Client: I have a nanobody designed against a capsid protein from an uncultured virus. How does it sit on the target?

Target: MAFKRKSYRKKRVFKRRAIRRVYKRVMRPETKTIYNTGTTPCDTVGTISLLNGIQQGDTGDNREGRKITLKGIQLRGVDYATDTTGKDQMHRIMIVQQLRPNGTYPLINDILQATTISSLRNRYKLHDFKVLVDKTITLNASGESGSTRLIRIYKKLFLNQYFNSQNTGNVADIQTNALYLIAIGSNATGATAGAFGYTVQLSFVDN

Starting nanobody: DVQLQASGGGSVQAGGSLRLSCVASQNISRFLGMGWYRQVPGSQRERVALIVLDRTPYAGSVEGRFTISRDNAKNSIYLQMNNLKPEDSAVYYCRATDDDYYWGQGTQVTVSS

The predicted pose of the binder on its target:
């Protein structure tokens, strides 16, 4: 008999460890859903916020490894004007994908030609960023129906996101496919500007 | 299916204080925003105060005098109204938002000179 008894015992131990790893790979990994909240001003300066900073860990709110597949992003929130003068204002809310993040936030001028409601893309960096959502909202702070807007965004995704060895939950961890919220408003920073308060839901699969 | 019960209105002389309460039939942590509105007869409802996450914007006419607050354990929001003026007289409504807008019944506030 040519059976390798030593190989069988190594295969048995390796098989248990490999079965657990293969089980996760072969078994359809359950979709994880995490929630984050944020608030951003909507003014002429503009803001950029990371949406998909996911920390590594063992809970349903964490990624297990350094790779995930993003399946979707849902953003729900209240966009509002705080101006007591009753002036109309416009907000621009964008979701932007950066394909190859470099460890720091991009500038809004890397994405748009200017930080304005009407600005077009920065033509020199079209290939670095993909605009997934671009909404323009008009608000009137003194009006009942115009002083707030429910914002509901859902994007079905299929994005492989790779992380480095860091676990800060910030852009520094991300090697591919950072997702940003950009908020711009027509009023200058201060009491006359508005804001956007939101919950973001990320759906993803480990591996 | 969301029910909001507003209370605490009444009559007070100028310079006085009142505290409004709004109790929700559901856990208020589900709502994206909650707030107080007021209406004078013949006018549209106007926003007085709003809670959205960690922000509490106020109408300019009430800033510094009114304070909105939230108690998740009691499923309630409140409006503390200090230094009341006759122009604050109105019917006050609470509102909650998630997928839709939900209104409470009004509570009358009357401020006499």
């Amino acid at each position: 008999m040519a059976f390798k008894r030593k190989s069988y015992r190594k295969k048995r131990v390796f098989k248990r460890r490999a079965i657990r790893r293969v089980y996760k790979r072969v078994m359809r990994p359950e979709t994880k859903t995490i929630y984050n909240t944020g608030t951003t001003p909507c003014d002429t300066v503009g803001t950029i916020s990371l949406l998909n900073g996911i920390q590594q860990g063992d809970t349903g709110d964490n990624r297990e490894g350094r790779k995930i597949t993003l399946k979707g992003i849902q953003l729900r929130g209240v966009d509002y004007a705080t101006d007591t003068t009753g002036k109309d204002q416009m907000h621009r809310i964008m979701i932007v994908q950066q394909l190859r993040p470099n460890g720091t936030y991009p500038l809004i001028n890397d994405i748009l030609q200017a930080t304005t409601i009407s600005s077009l893309r920065n033509r020199y960096k079209l290939h670095d960023f993909k605009v997934l959502v671009d909404k323009t909202i008009t608000l009137n702070a003194s009006g009942e129906s115009g002083s707030t807007r429910l914002i509901r965004i859902y994007k079905k995704l299929f994005l492989n996101q790779y992380f480095n060895s860091q676990n800060t939950g910030n852009v520094a961890d991300i090697q591919t496919n950072a997702l940003y919220l950009i908020a711009i408003g027509s009023n200058a920073t201060g009491a006359t500007a508005g804001a956007f308060g939101y919950t973001v839901q990320l759906s993803f699969v480990d591996n | 299916d969301v029910q909001l019960q507003a209370s605490g209105g009444g009559s007070v002389q100028a310079g006085g204080s009142l505290r409004l309460s709004c109790v929700a039939s559901q856990n208020i942590s589900r709502f994206l925003g909650m707030g107080w509105y007021r209406q004078v007869p013949g006018s549209q409802r106007e926003r007085v105060a709003l809670i959205v996450l960690d922000r509490t914007p106020y109408a300019g006419s009430v800033e510094g005098r009114f304070t909105i607050s939230r108690d998740n354990a009691k499923n309630s929001i409140y409006l503390q109204m200090n230094n009341l003026k006759p122009e604050d007289s109105a019917v006050y409504y609470c509102r909650a938002t998630d997928d839709d807008y939900y209104w409470g019944q009004g509570t009358q506030v009357t401020v006499s000179s």

Consultant: It lies across a set of strands and neighbouring loops. Numbering each chain sequentially, rather than by an antibody scheme, CDR2 covers the target's Thr37, Thr39, Val78, Tyr80 and Gly197. CDR1 rests on Arg76 and Gly77, while CDR3 reaches Thr148, Leu150, Arg76 and Arg152. Framework residues gather around the target's Glu144. Every structure and binding verdict here is predicted from a modelled interface, not measured.

Client: With that as the reference, what does D54Q+D99W do?

Consultant: The modelled interface deteriorates sharply. In the reference, the binder's Asp54 hydrogen-bonds to the target's Thr39, and Asp99 forms salt bridges with Arg76 and Arg152. Glutamine is longer and tryptophan much bulkier, and neither is charged. The variant cannot be placed reliably, and the two replacements' effects cannot be separated.

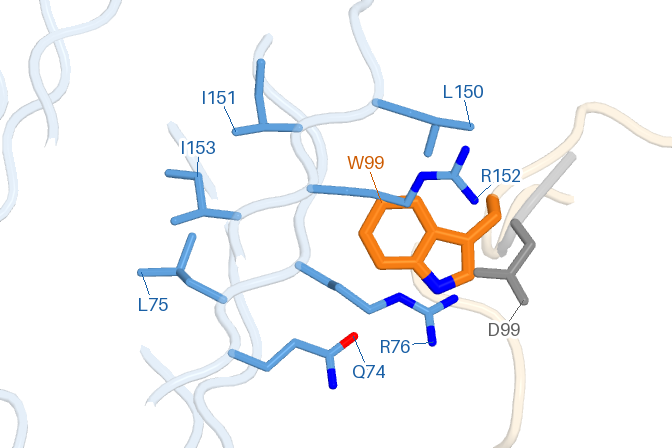
D99W overlaid on the reference pose near Arg76, Leu150 and Arg152, with the old side chain gray, the new one orange and target residues blue. Each close-up shows one of several predicted models, with close polar atoms joined by dashes; the text counts only contacts that most of the models share.

Client: What about L53S?

Consultant: It ranks far lower. The binder's Leu53, in CDR2, lies against the target's Thr37, Gly197 and Tyr198. With serine there is no dependable pose, perhaps because a small polar side chain cannot cover the surface that leucine does.

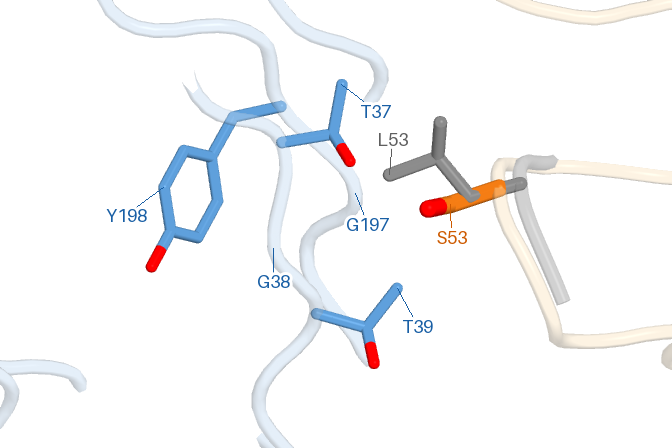
L53S beside the target's Thr37, Gly197 and Tyr198.

Client: And L32Y, in CDR1?

Consultant: That is expected to hurt badly. The binder's Leu32 nestles against the target's Arg76 and Gly77, where glycine's lack of a side chain allows a close approach. Tyrosine's larger, rigid ring may not fit that space, though the pose is too uncertain to show it.

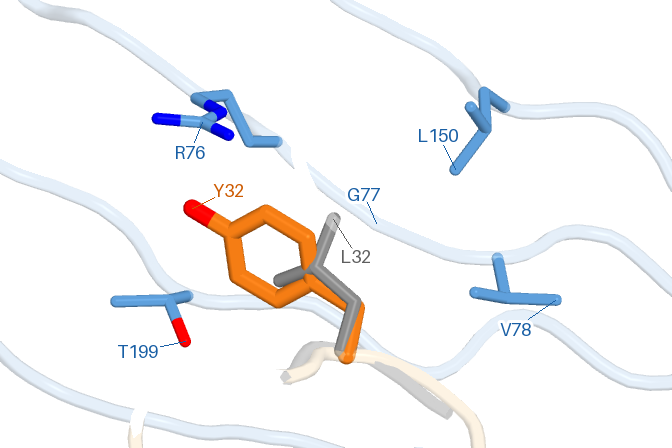
L32Y laid onto the reference pose near the target's Arg76, Gly77 and Val78.

Client: How does R55G fare?

Consultant: The predicted effect is negative. The binder's Arg55 leans on the target's Thr39 through packing rather than a salt bridge. Glycine removes that side chain and makes CDR2 more flexible, and either change could explain why the variant finds no settled position.

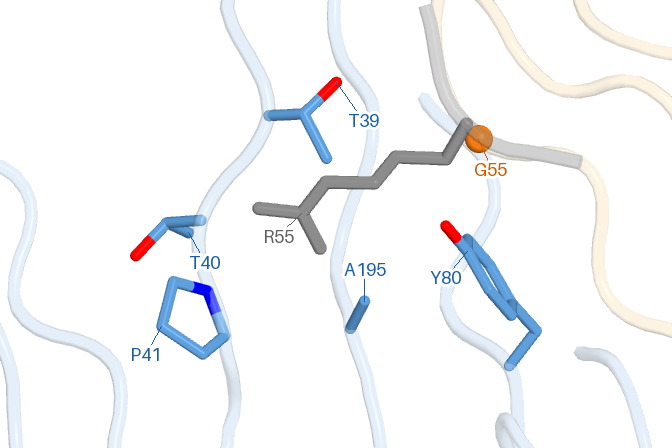
R55G near the target's Thr39, Tyr80 and Ala195.

Client: What comes of I28V+D98L?

Consultant: It ranks about level, so the reference stays. Position 28 in CDR1 makes no lasting target contact with either residue. In CDR3, Asp98 only grazes the target's Leu150, whereas Leu98 hydrogen-bonds through its backbone to Arg76. The binder's Thr97 gains packing on Val78, and Tyr101 trades packing on Leu150 for a hydrogen bond to its backbone. Asp99 loses its salt bridges, which suggests they are dispensable when other contacts compensate.

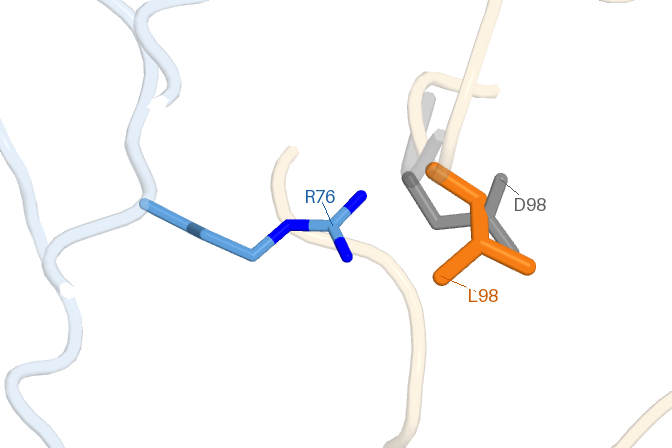
D98L beside the target's Arg76.

Client: Suppose we combine L32Y+D54V?

Consultant: This design ranks far below the reference and has no trustworthy pose. Valine cannot make Asp54's side-chain hydrogen bond to the target's Thr39. But L32Y already carries a large predicted penalty alone, so we learn little about valine.

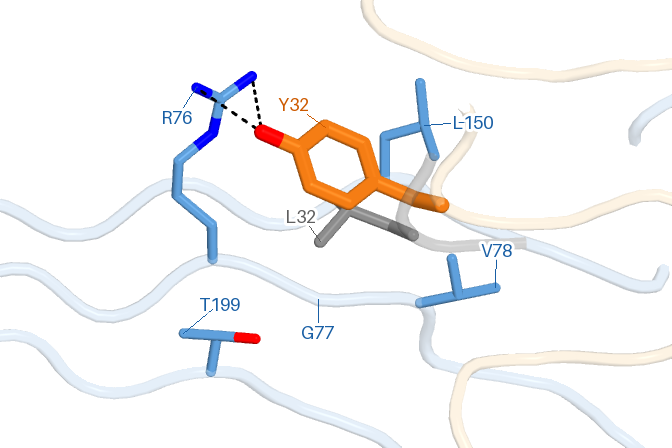
L32Y near the target's Arg76, Gly77 and Val78.

Client: And V52T+R95Q?

Consultant: The predicted effect is strongly negative. The binder's Val52, in CDR2, sits among the target's Val78, Tyr80 and Gly197, while Arg95 in CDR3 hydrogen-bonds to Thr148. Threonine keeps valine's shape but brings a hydroxyl into a largely nonpolar patch, and glutamine has less reach than arginine. With the placement unresolved, either could be responsible.

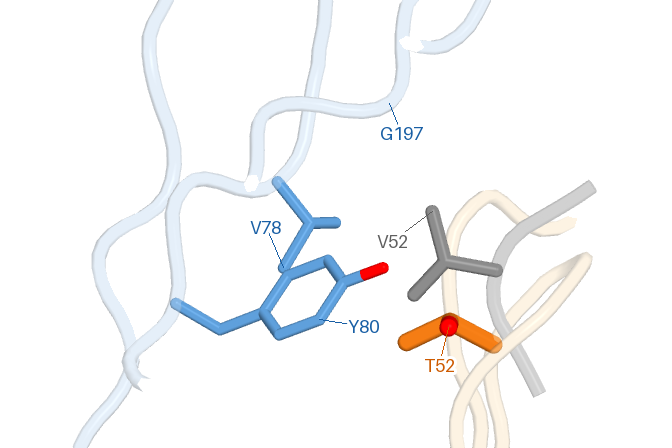
V52T among the target's Val78, Tyr80 and Gly197.

Client: Where does Y58L+D99V land?

Consultant: Lower than the reference, without a reliable binding position. Valine at 99 cannot pair with the target's Arg76 and Arg152. The binder's Tyr58 has no consistent target contact, but it might support CDR2, so I cannot pin the loss on charge alone.

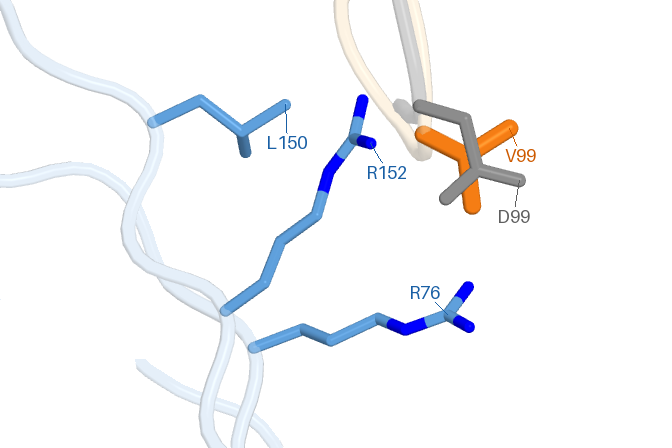
D99V near the target's Arg76, Leu150 and Arg152.

Client: What happens with L32I+D54T?

Consultant: The modelled interface deteriorates, and the pose becomes uncertain. Isoleucine matches leucine's size but branches nearer the backbone, which could alter the fit against the target's Arg76 and Gly77. Threonine can still hydrogen-bond, though perhaps not to Thr39 as aspartate does. Neither explanation is isolated here.

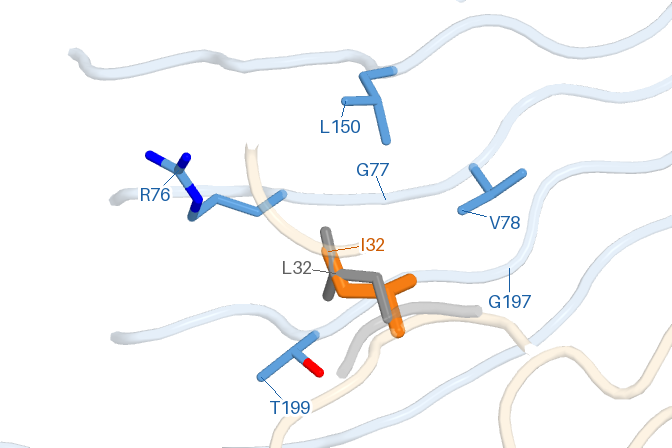
L32I near the target's Arg76, Gly77 and Val78.

Client: How about D100M?

Consultant: It is expected to hurt a great deal, leaving no credible pose. The binder's Asp100 only brushes the target's Leu150, so the contacts do not explain this. Methionine may disturb the shape of CDR3.

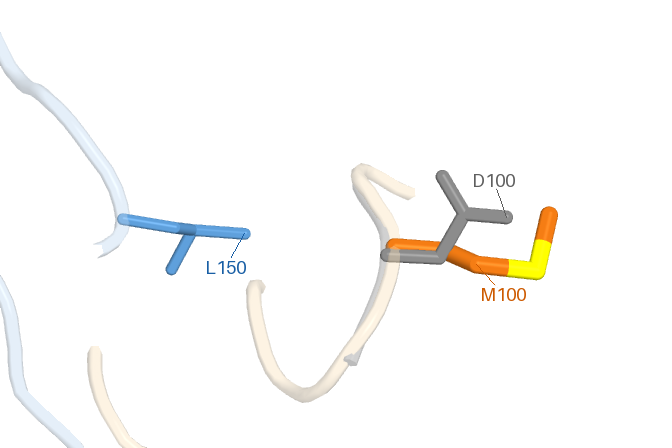
D100M beside the target's Leu150.

Client: And L53K?

Consultant: The modelled interface deteriorates severely, with no clear placement. Lysine is long enough to cover the target's Thr37 and Gly197, but ends in a charge that is costly to bury. Taken with serine, this suggests position 53 needs both bulk and nonpolar character.

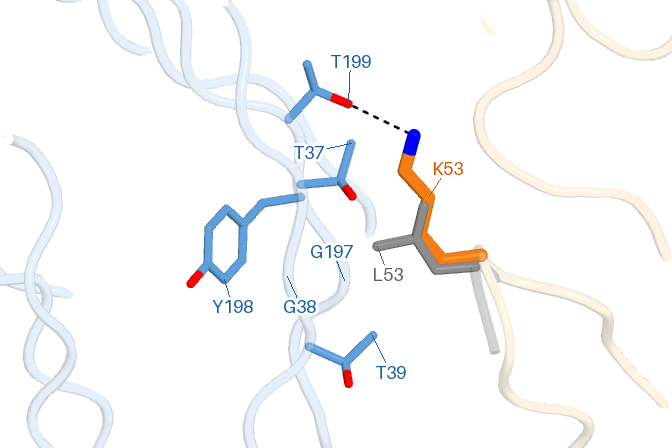
L53K near the target's Thr37, Gly197 and Tyr198.

Client: What is the prediction for P57W+D98G?

Consultant: It ranks much lower. The binder's Pro57 fits against the target's Tyr80 and Thr82 while stiffening CDR2, and Asp98 just skims Leu150. Tryptophan could crowd the first site and glycine could loosen CDR3, but no firm pose emerges to distinguish these possibilities.

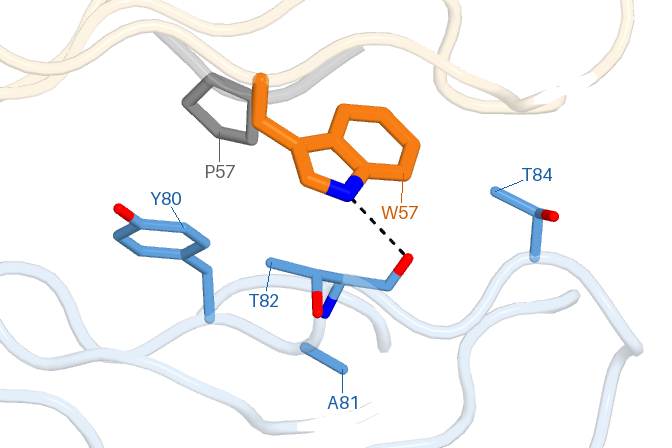
P57W near the target's Tyr80, Ala81, Thr82 and Thr84.

Client: And L32A+D99T?

Consultant: The predicted effect is heavily negative, and the binder's position is left in doubt. Alanine offers less surface than leucine to the target's Arg76 and Gly77, and threonine lacks the charge that draws Asp99 to Arg76 and Arg152. Both changes weaken the chemical match around Arg76, although their shares are unknown.

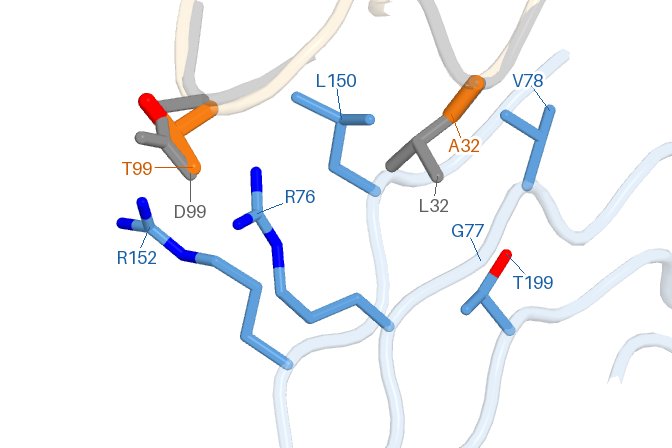
L32A+D99T overlaid on the reference pose near the target's Arg76, Gly77 and Arg152.

Client: What does T97I do?

Consultant: The modelled interface improves, making this the new reference. In CDR3, Thr97 rests on the target's Leu150, while Ile97 spans both Leu150 and Val78. Exchanging a hydroxyl for more hydrocarbon probably suits these nonpolar neighbours. The binder's Arg47 takes over from Arg95 in hydrogen-bonding to Thr148, and Tyr101 gains a hydrogen bond to Leu150's backbone.

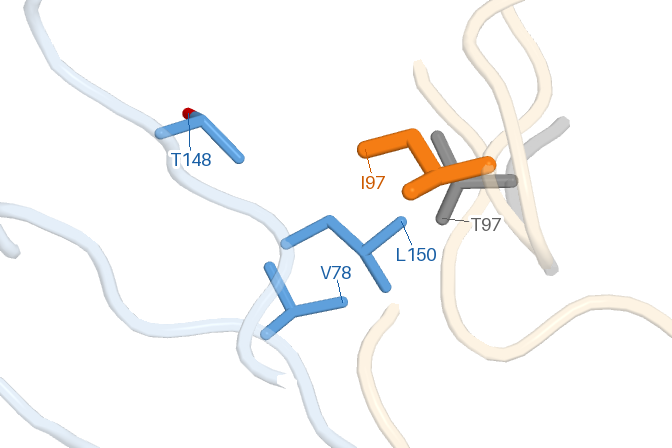
T97I near the target's Val78, Thr148 and Leu150.

Client: Keeping T97I, what about G33A+R55L?

Consultant: The pair is expected to help, and both replacements join the reference. In CDR1, Gly33 hardly reaches the target's Val78, but alanine's methyl group packs against it, as does Leu32 now. Leu55 keeps arginine's contact with Thr39 and adds Tyr80. Given the glycine result, position 55 seems to benefit from a side chain that packs, without needing a charge.

The framework shifts too. Tyr37 leaves the target's Glu144 to hydrogen-bond with Thr148, Gln44 bonds to Glu144's backbone, and Arg47 loses contact with Thr82 and Thr84. Neither replacement can take sole credit.

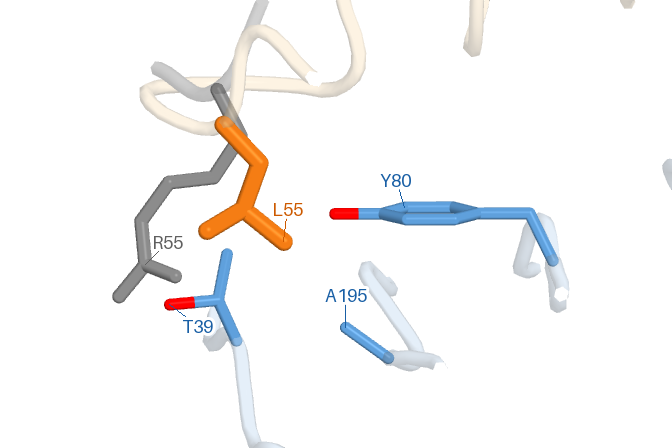
R55L near the target's Thr39, Tyr80 and Ala195.

Client: On that reference, how does D98Y+D100G do?

Consultant: It ranks higher and becomes the reference. Before and after, both CDR3 positions only graze the target's Leu150, with position 100 also near Arg152. The binder's Leu50 gains packing on Thr148, while Leu32 loses Val78 and Asp99 loses its salt bridge to Arg76. These contacts do not readily explain the gain. Glycine might permit a turn that methionine does not, but its effect cannot be separated from tyrosine's.

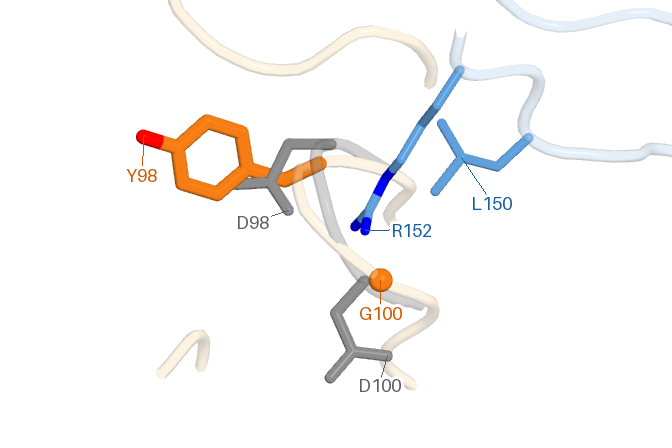
D98Y+D100G near the target's Leu150 and Arg152.

Client: And adding Y101N?

Consultant: The modelled interface deteriorates markedly, so the reference stands. The binder's Tyr101 lies along the target's Arg149 and Leu150 and hydrogen-bonds to Leu150's backbone, whereas asparagine holds no steady contact. Leu32 regains Val78, but Gln44 and Arg45 lose hydrogen bonds to Glu144, and Leu50 leaves Thr148. The broad aromatic side chain appears to anchor this side of the interface.

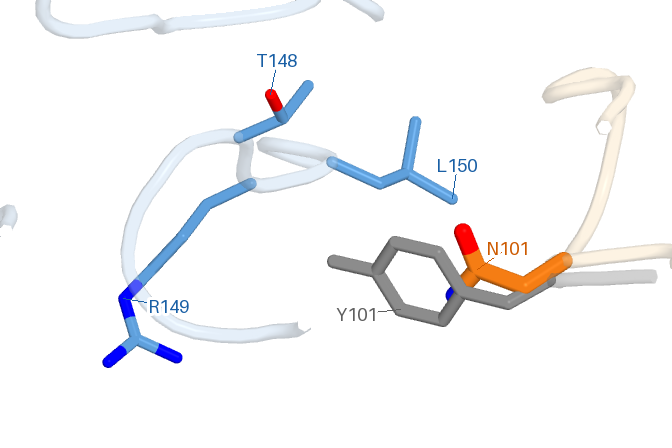
Y101N near the target's Thr148, Arg149 and Leu150.

Client: Which design is best overall?

Consultant: The one carrying G33A+R55L+T97I+D98Y+D100G. It ranks far higher than the start and has a confidently modelled interface.

Final nanobody: DVQLQASGGGSVQAGGSLRLSCVASQNISRFLAMGWYRQVPGSQRERVALIVLDLTPYAGSVEGRFTISRDNAKNSIYLQMNNLKPEDSAVYYCRAIYDGYYWGQGTQVTVSS

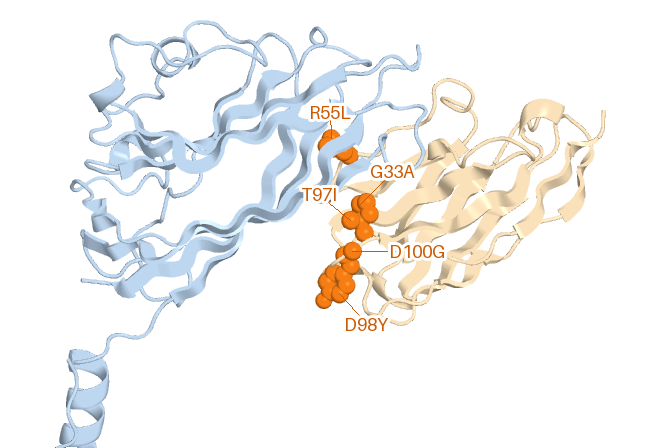
The whole final complex, with the target pale blue, the binder pale orange and side chains that differ from the start as orange spheres.

Client: So what does this target want from a binder?

Consultant: The predictions favor close nonpolar packing over the target's Val78, Tyr80 and Leu150. Ile97 has direct support from a single replacement, and Ala33 and Leu55 have support as a pair. Leu50, Val52 and Pro57 complete the cover of Tyr80. Leucine is preferred at 32, against Arg76 and Gly77, and at 53, against Thr37 and Gly197, while Tyr101 supplies a large ring along Arg149 and Leu150.

Polar contacts lie alongside: the binder's Tyr37 and Arg47 hydrogen-bond to the target's Thr148, and Gln44 and Arg45 engage Glu144, with Trp103 packed against it. Asp99 is a cautious keep, since every design replacing it ranks lower, but always with another change, and its final contact is a backbone hydrogen bond to Arg152 rather than a salt bridge. The predictions argue against serine or lysine at 53, tyrosine at 32, glycine at 55, methionine at 100 and asparagine at 101.